Redesigning a Two-Helix Contact Surface on an Actinomycete Permease Domain

Tryptophan is the residue to notice at this site. One sits in a strand and two more in nearby loops, offering broad aromatic surfaces, and around them lies a crowd of aspartates. A binder here must satisfy greasy rings and negative charges side by side. The target is a permease from Actinomycetes, and the chain shown may be only one domain of it. Permeases as a class help move substances across membranes. The structures and the effects on binding described here are all computed; however plausible, none has been measured.

Target sequence: MNSQDAAPDEPQTVSIRCSINRAVCVRLSDPVRDDPDCLHYTVEADALGLKARVDGVTAWIWDADLAPFLAQLAADFRGWDGERVWQTNDRDLTVTAAFRSGGHVALTWTLRPWRGPTNSWEASITTWLEAGEQMAALASEVHRLLRPEHPG

The binder is a minibinder of 63 residues that meets the target through two helices.

Starting binder sequence: HNLSAEELEELMEEIEEEKEFFKQAYREAKAEGDEERVEIVLDILEILSRIYRYLRRRYEALQ

A model of the two together, with the target as the first chain:
Amino acid sequence: MNSQDAAPDEPQTVSIRCSINRAVCVRLSDPVRDDPDCLHYTVEADALGLKARVDGVTAWIWDADLAPFLAQLAADFRGWDGERVWQTNDRDLTVTAAFRSGGHVALTWTLRPWRGPTNSWEASITTWLEAGEQMAALASEVHRLLRPEHPG
Amino acid sequence: HNLSAEELEELMEEIEEEKEFFKQAYREAKAEGDEERVEIVLDILEILSRIYRYLRRRYEALQ
Repeated sequence: MNSQDAAPDEPQTVSIRCSINRAVCVRLSDPVRDDPDCLHYTVEADALGLKARVDGVTAWIWDADLAPFLAQLAADFRGWDGERVWQTNDRDLTVTAAFRSGGHVALTWTLRPWRGPTNSWEASITTWLEAGEQMAALASEVHRLLRPEHPG
Repeated sequence: HNLSAEELEELMEEIEEEKEFFKQAYREAKAEGDEERVEIVLDILEILSRIYRYLRRRYEALQ
């Protein structure tokens, strides 16, 4: 019997693949706990003809982060009007959520360099997800990726 | 000119002390509902965190 009693199974990557176009994908990866109050992670956006990456996106241990935002979207599986927006304080990652007919959530991921110069770049892609269970699963995966280290 | 591991540790300690001050300011701003101050304090904390990360990387490179 191979010993597979590895450390607790914590994801190092969360992949969000658009349900209507498999070439469109967002990945959250490589959480680095290089600060006692936060962690930093990588976001990549891939689509046909576009590849964008930001490193060092901050998740603070004491405040709202992406996972609670996604969890709230999942809880509202019956829908909402307009757009809901979450973004990092440094504005290097913005997520805009719109509810669409047929029970789908359009998440638009906007990447920017951390506090870059005024003529810097911006990249956005949209991933379509099913409301409810798929959104809840995403929220759970992001929570596990970005949770603070357990103090013990 | 080049910082020693000991000097880097001292700088990291100074950054940690500044972070504690602004973490308290964050808690106070949240309790008062002062969202503009919350944003400002988080800006400062983010800058401090990036400086801390830089110093830690330099320190580890000397080990």

The target's tryptophans are W60 in a strand and W62 and W114 in loops. Its aspartates include D34, D35, D37, D90 and D92, all in loops. In the starting model, K23 on binder helix 1 forms a salt bridge with target D37. On helix 2, L45 lies against W60 and W62, I47 and R50 cover W114, and D43 pairs with R115. Each round below changes one or two binder residues and compares the result with the working design, meaning the best so far.

Round 1 combines K23Y and Y26F, both on helix 1. The pair scores below the working design, which stays as it is. Before the change, K23 pairs with target D37 and touches W62, while Y26 lies on W62 and D63 and hydrogen-bonds to D63. The new side chains cannot be placed with confidence. A likely reason is that the pair gives up a positive charge and a hydroxyl beside acidic residues, though the two mutations cannot be separated.

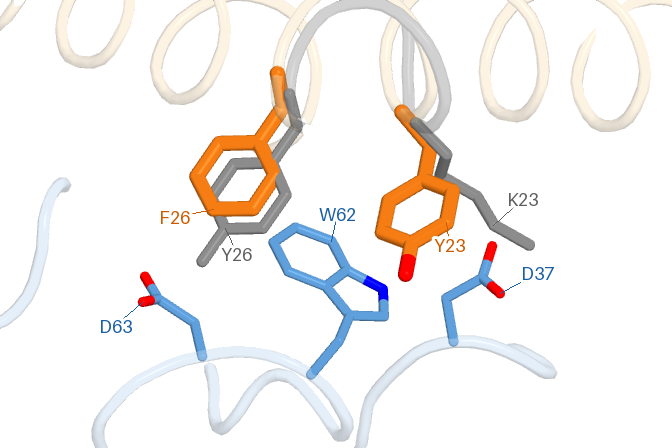
Binder mutations K23Y and Y26F near target D37, W62 and D63, with the old side chains in gray, the new ones in orange and the target in blue. The close-ups each come from a single predicted structure, whose polar contacts are dashed; the description keeps to bonds found in a majority of the models.

Round 2 combines I47D and Y54F on helix 2. The pair is predicted to be advantageous and becomes the working design. I47 rests on target W114; D47 instead forms a salt bridge with R115. Position 54 has no steady target contact before or after. The attraction between D47 and R115 offers a plausible explanation, but the gain belongs to the pair.

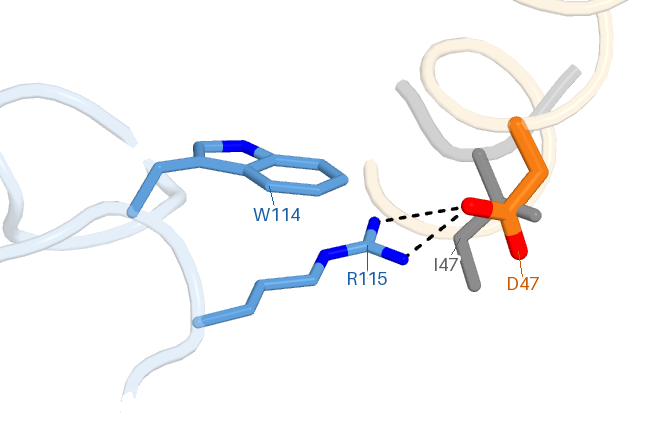
Binder mutation I47D beside target W114 and R115.

Round 3 combines R50K and R53Y, also on helix 2. This pair scores above the working design and is carried forward. Both R50 and K50 hydrogen-bond to the backbone of target G56 and touch W114, but K50 also forms salt bridges with D90 and D92. R53 touches D34 and hydrogen-bonds to H40, whereas Y53 lies against V32, H40, D55 and G56. The whole pose shifts, so the gain cannot be assigned to one residue; new charge pairing at K50 may contribute.

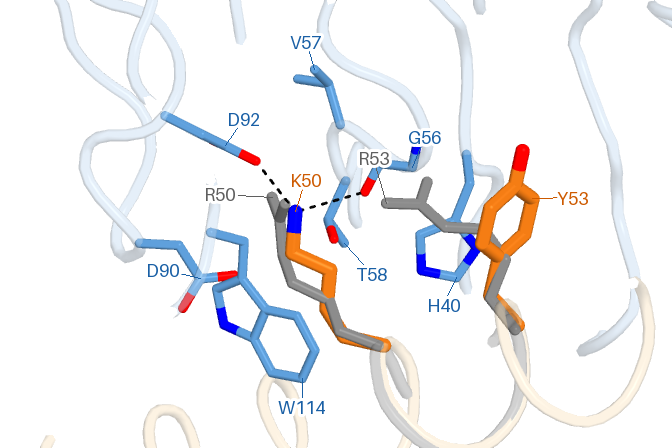
Binder mutations R50K and R53Y near target H40, G56, V57, T58, D90, D92 and W114, with the old binder laid onto the new pose.

Round 4 makes a single mutation, K19M, on helix 1. It is predicted to be advantageous, and M19 joins the working design. K19 forms a salt bridge with target D35; M19 gives that up and rests on W60. Methionine's uncharged, flexible side chain probably suits an aromatic surface better than lysine does. Some neighboring polar contacts disappear as well, including the hydrogen bond from D43 to N89, so the improvement is not a simple matter of adding contacts.

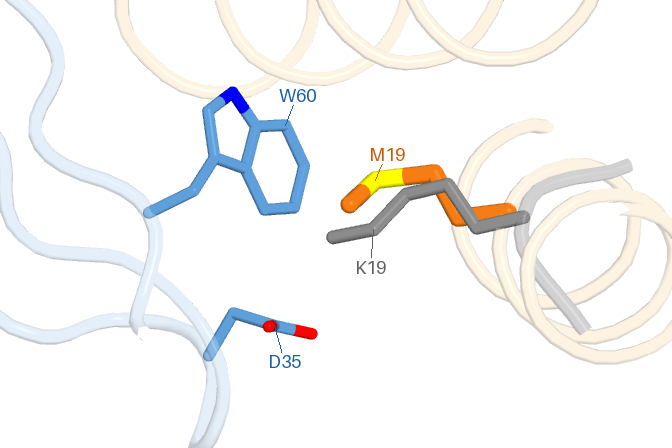
Binder mutation K19M beside target D35 and W60.

Round 5 combines K23E on helix 1 with F54Y on helix 2. The pair scores far below the working design and is set aside. In the current model K23 forms salt bridges with target D35 and D37, and F54 touches D55 and W114. Neither replacement has a reliably modelled position. Glutamate would put negative charge where the target is already negative, a probable cause of trouble, although F54Y may share the blame.

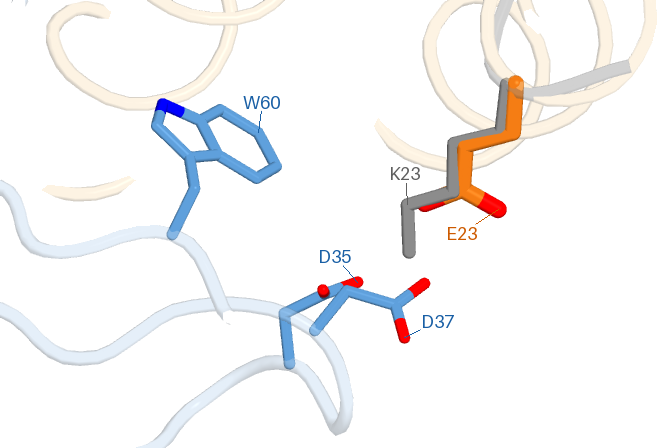
Binder mutation K23E near target D35, D37 and W60, with the variant laid onto the earlier design's pose.

Round 6 combines K50Y and R57K on helix 2. Together they are predicted to be strongly damaging, so K50 and R57 remain. K50 pairs with target D90 and D92, hydrogen-bonds to the backbone of G56 and touches W114; Y50 keeps only the contact with W114. Meanwhile R57 pairs with D34, and K57 pairs with D30 instead. The lost positive charge at position 50 is the likelier problem, since K57 still finds an acidic partner, but the round does not prove it.

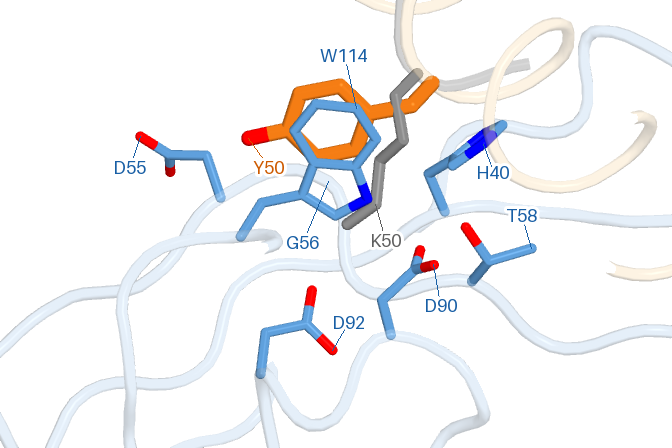
Binder mutation K50Y near target H40, D55, G56, T58, D90, D92 and W114.

Round 7 combines Y52L and Y53R on helix 2. The result scores below the working design, and both tyrosines stay. Y52 touches target D34, while L52 has no steady contact. R53 still reaches H40, D55 and G56, as Y53 does, yet nearby F54 loses its contacts with D55 and W114. Giving up two aromatic rings may weaken the modelled surface, but the cost cannot be divided between the two positions.

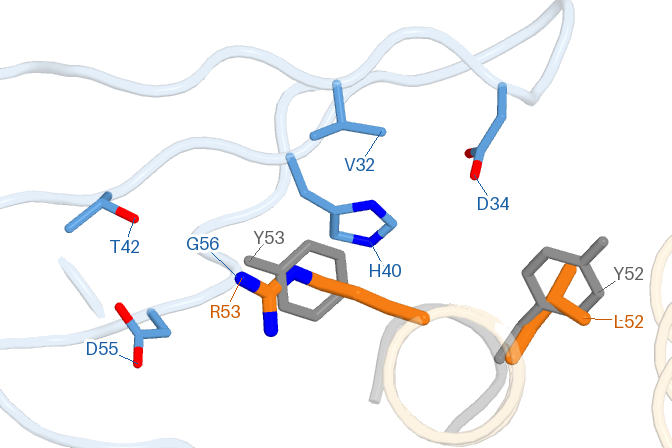
Binder mutations Y52L and Y53R near target V32, D34, H40, T42, D55 and G56.

Round 8 combines L42F and E46N on helix 2. The pair scores above the working design and is carried forward. L42 touches only target W62; F42 spreads over W60, W62, D63 and N89. E46 hydrogen-bonds to T58, W60 and N89 but sits near the like charge of D90, whereas N46 hydrogen-bonds to W60 and D90 and touches N89. A larger aromatic side chain and the removal of a negative charge both look favorable here, and the round does not say which matters more.

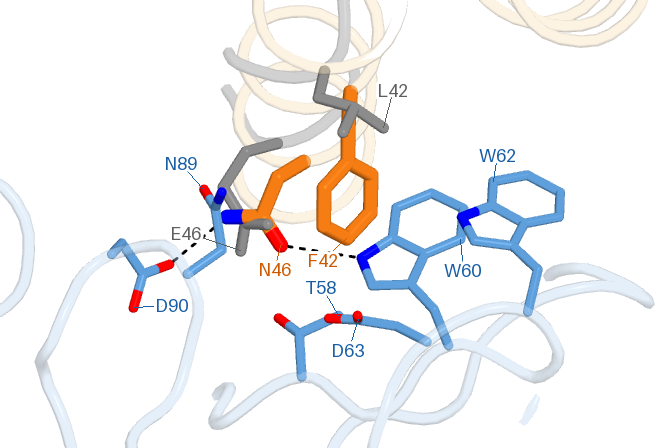
Binder mutations L42F and E46N near target T58, W60, W62, D63, N89 and D90.

Round 9 makes one mutation, Y53I, on helix 2. It is predicted to be strongly damaging, and Y53 stays. I53 still touches target V32, H40 and G56 but loses D55. Elsewhere F42 loses D63, and D43 loses its hydrogen bond to N89. Because nothing else is mutated, the drop can be traced to position 53: isoleucine lacks both the ring and the hydroxyl of tyrosine.

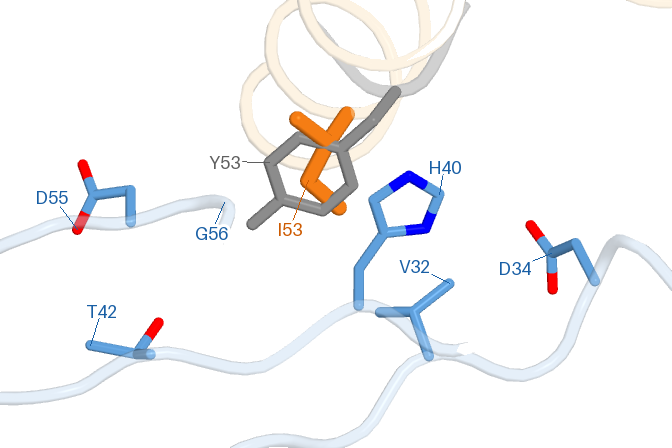
Binder mutation Y53I near target V32, D34, H40, T42, D55 and G56.

Round 10 combines D43N and Y53W on helix 2. The pair scores far below the working design, which is kept. N43 retains the hydrogen bond to target N89 that D43 makes. W53 still touches H40, D55 and G56 but not V32, and F54 loses D55. An aromatic ring alone may not be enough at position 53, since tryptophan is bulkier than tyrosine and lacks its hydroxyl. In this round by itself, however, the two mutations remain entangled.

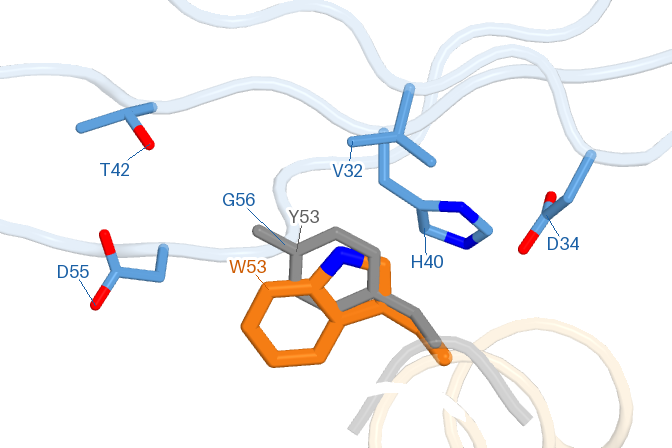
Binder mutation Y53W near target V32, D34, H40, T42, D55 and G56.

Round 11 combines S49V and K50I on helix 2. These are predicted to be strongly damaging together and are not adopted. S49 hydrogen-bonds to target H40 and touches W60; K50 holds its salt bridges with D90 and D92. Neither new side chain is placed with confidence. Isoleucine cannot replace lysine's charge beside those aspartates, which probably hurts, while the share due to S49V is unknown.

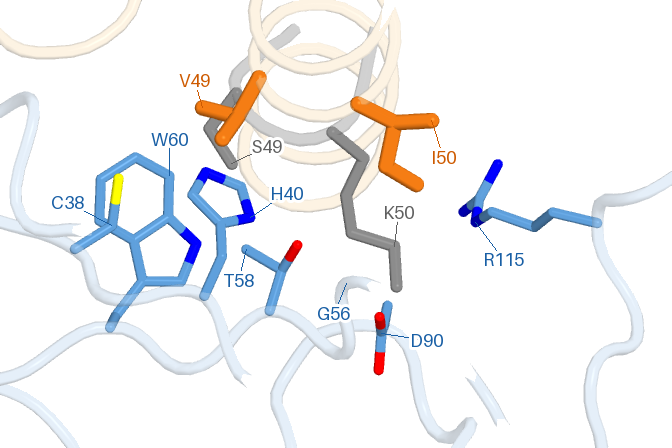
Binder mutations S49V and K50I near target C38, H40, G56, T58, W60, D90 and R115.

Round 12 makes a single mutation, N46I, on helix 2. It scores far below the working design, so N46 remains. I46 touches target W60, N89 and D90, but the hydrogen bonds from N46 to W60 and D90 are gone. The contact with F42 at D63 also disappears. Isoleucine's side chain cannot hydrogen-bond, and the added greasy contact apparently does not compensate.

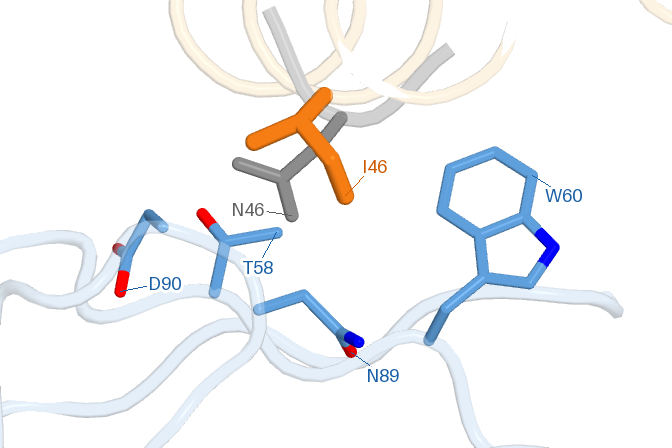
Binder mutation N46I near target T58, W60, N89 and D90.

Round 13 combines K23P on helix 1 with S49V on helix 2. The outcome is again far below the working design, and neither mutation is kept. K23 loses its salt bridges with target D35 and D37, leaving P23 with only a marginal contact at D37. V49 touches C38, H40 and W60 but loses the hydrogen bonds of S49 to H40. Proline removes the charge and tends to disturb helices, a reasonable explanation that still leaves S49V's part unresolved.

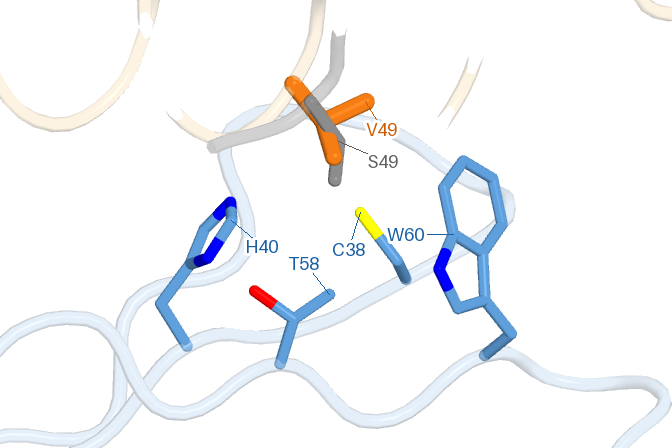
Binder mutation S49V near target C38, H40, T58 and W60.

Round 14 combines Y26M on helix 1 with D47W on helix 2. The pair scores below the working design and is dropped. Y26 touches and hydrogen-bonds to target W62; M26 makes no steady contact. D47 pairs with R115, while W47 gives up that salt bridge to lie on W114. Losing polar and charged partnerships may outweigh the new aromatic contact, but the two positions are not tested apart.

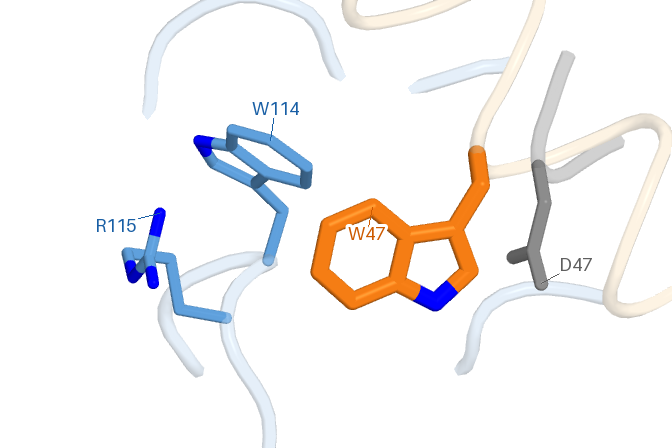
Binder mutation D47W beside target W114 and R115.

Round 15 combines D43N and R56G on helix 2. The pair is predicted to be tolerated, scoring about level with the working design, which is left unchanged. N43 keeps the hydrogen bond to target N89. R56 has only a slight contact with D34, and G56 of the binder has none, so little is lost directly. This also makes D43N an unlikely main cause of the large drop in round 10, pointing instead toward Y53W.

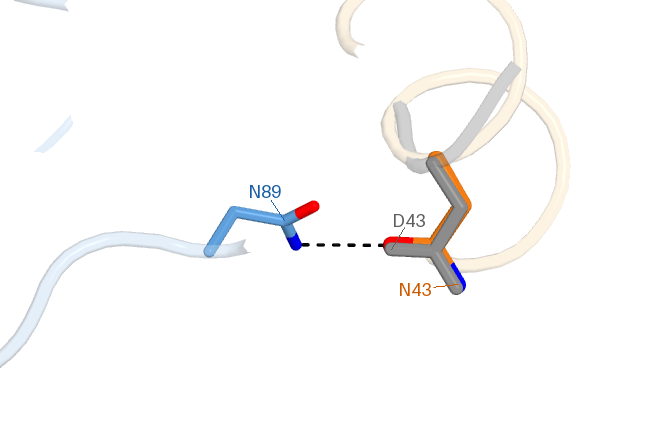
Binder mutation D43N beside target N89.

Round 16 combines K23G on helix 1 with Y53M on helix 2. It is predicted to be strongly damaging, and the working design stands. K23 gives up its salt bridges with target D35 and D37; G23 makes only faint contact with D37 and W62. M53 keeps V32, H40 and G56 but loses D55. Glycine has no side chain to carry a charge, and methionine has no ring, so both changes could plausibly contribute.

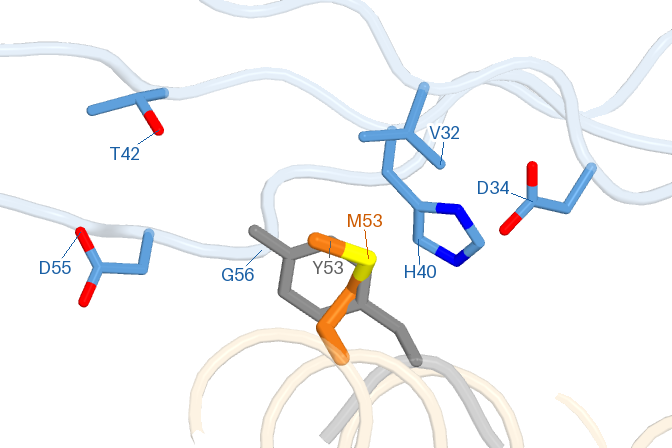
Binder mutation Y53M near target V32, D34, H40, T42, D55 and G56.

The best design is therefore the one reached in round 8. It carries K19M, L42F, I47D, R50K, R53Y, E46N and Y54F, and it scores far above the starting binder.

Final binder sequence: HNLSAEELEELMEEIEEEMEFFKQAYREAKAEGDEERVEIVFDILNDLSKIYYFLRRRYEALQ

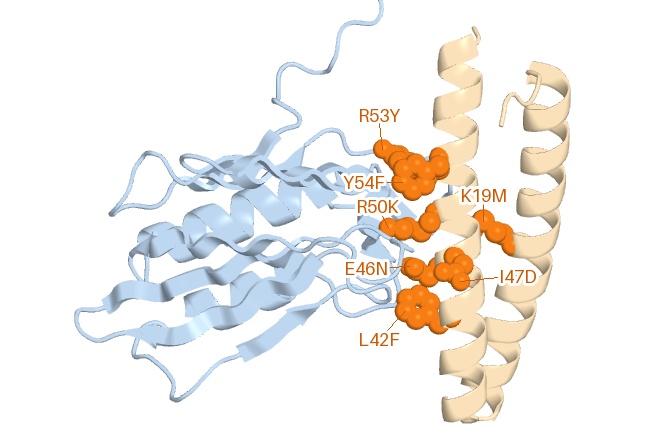
The whole final complex, with the target in pale blue, the binder in pale orange and the side chains that differ from the start as orange spheres.

Taken together, the predictions favor a binder that matches this target's mixture of aspartates and tryptophans position by position. Positive charge belongs at positions 23 and 50, where lysines face D35 and D37, and D90 and D92. Every replacement tried at either position scores lower, though always alongside another mutation. Position 53 favors tyrosine against V32, H40, D55 and G56: isoleucine is damaging on its own, and arginine, tryptophan and methionine also fare worse in pairs.

Position 46 favors a side chain that is neutral but still able to hydrogen-bond. Asparagine arrives in a successful pair, and replacing it with isoleucine alone is damaging. Phenylalanine at position 42 covers W60 and W62 well, but its benefit is never separated from that of N46. Aspartate at position 47 suits R115, again with evidence only from pairs. Methionine at position 19 helps by itself, although its contact with W60 is not steady in the final model.

Serine at position 49 and tyrosine at position 26 are sensible to keep, with less certainty, while D43N and R56G together appear neutral. The main things to avoid are negative charge at position 23, loss of the lysine at position 50, and greasy side chains that touch the surface while abandoning its polar partners.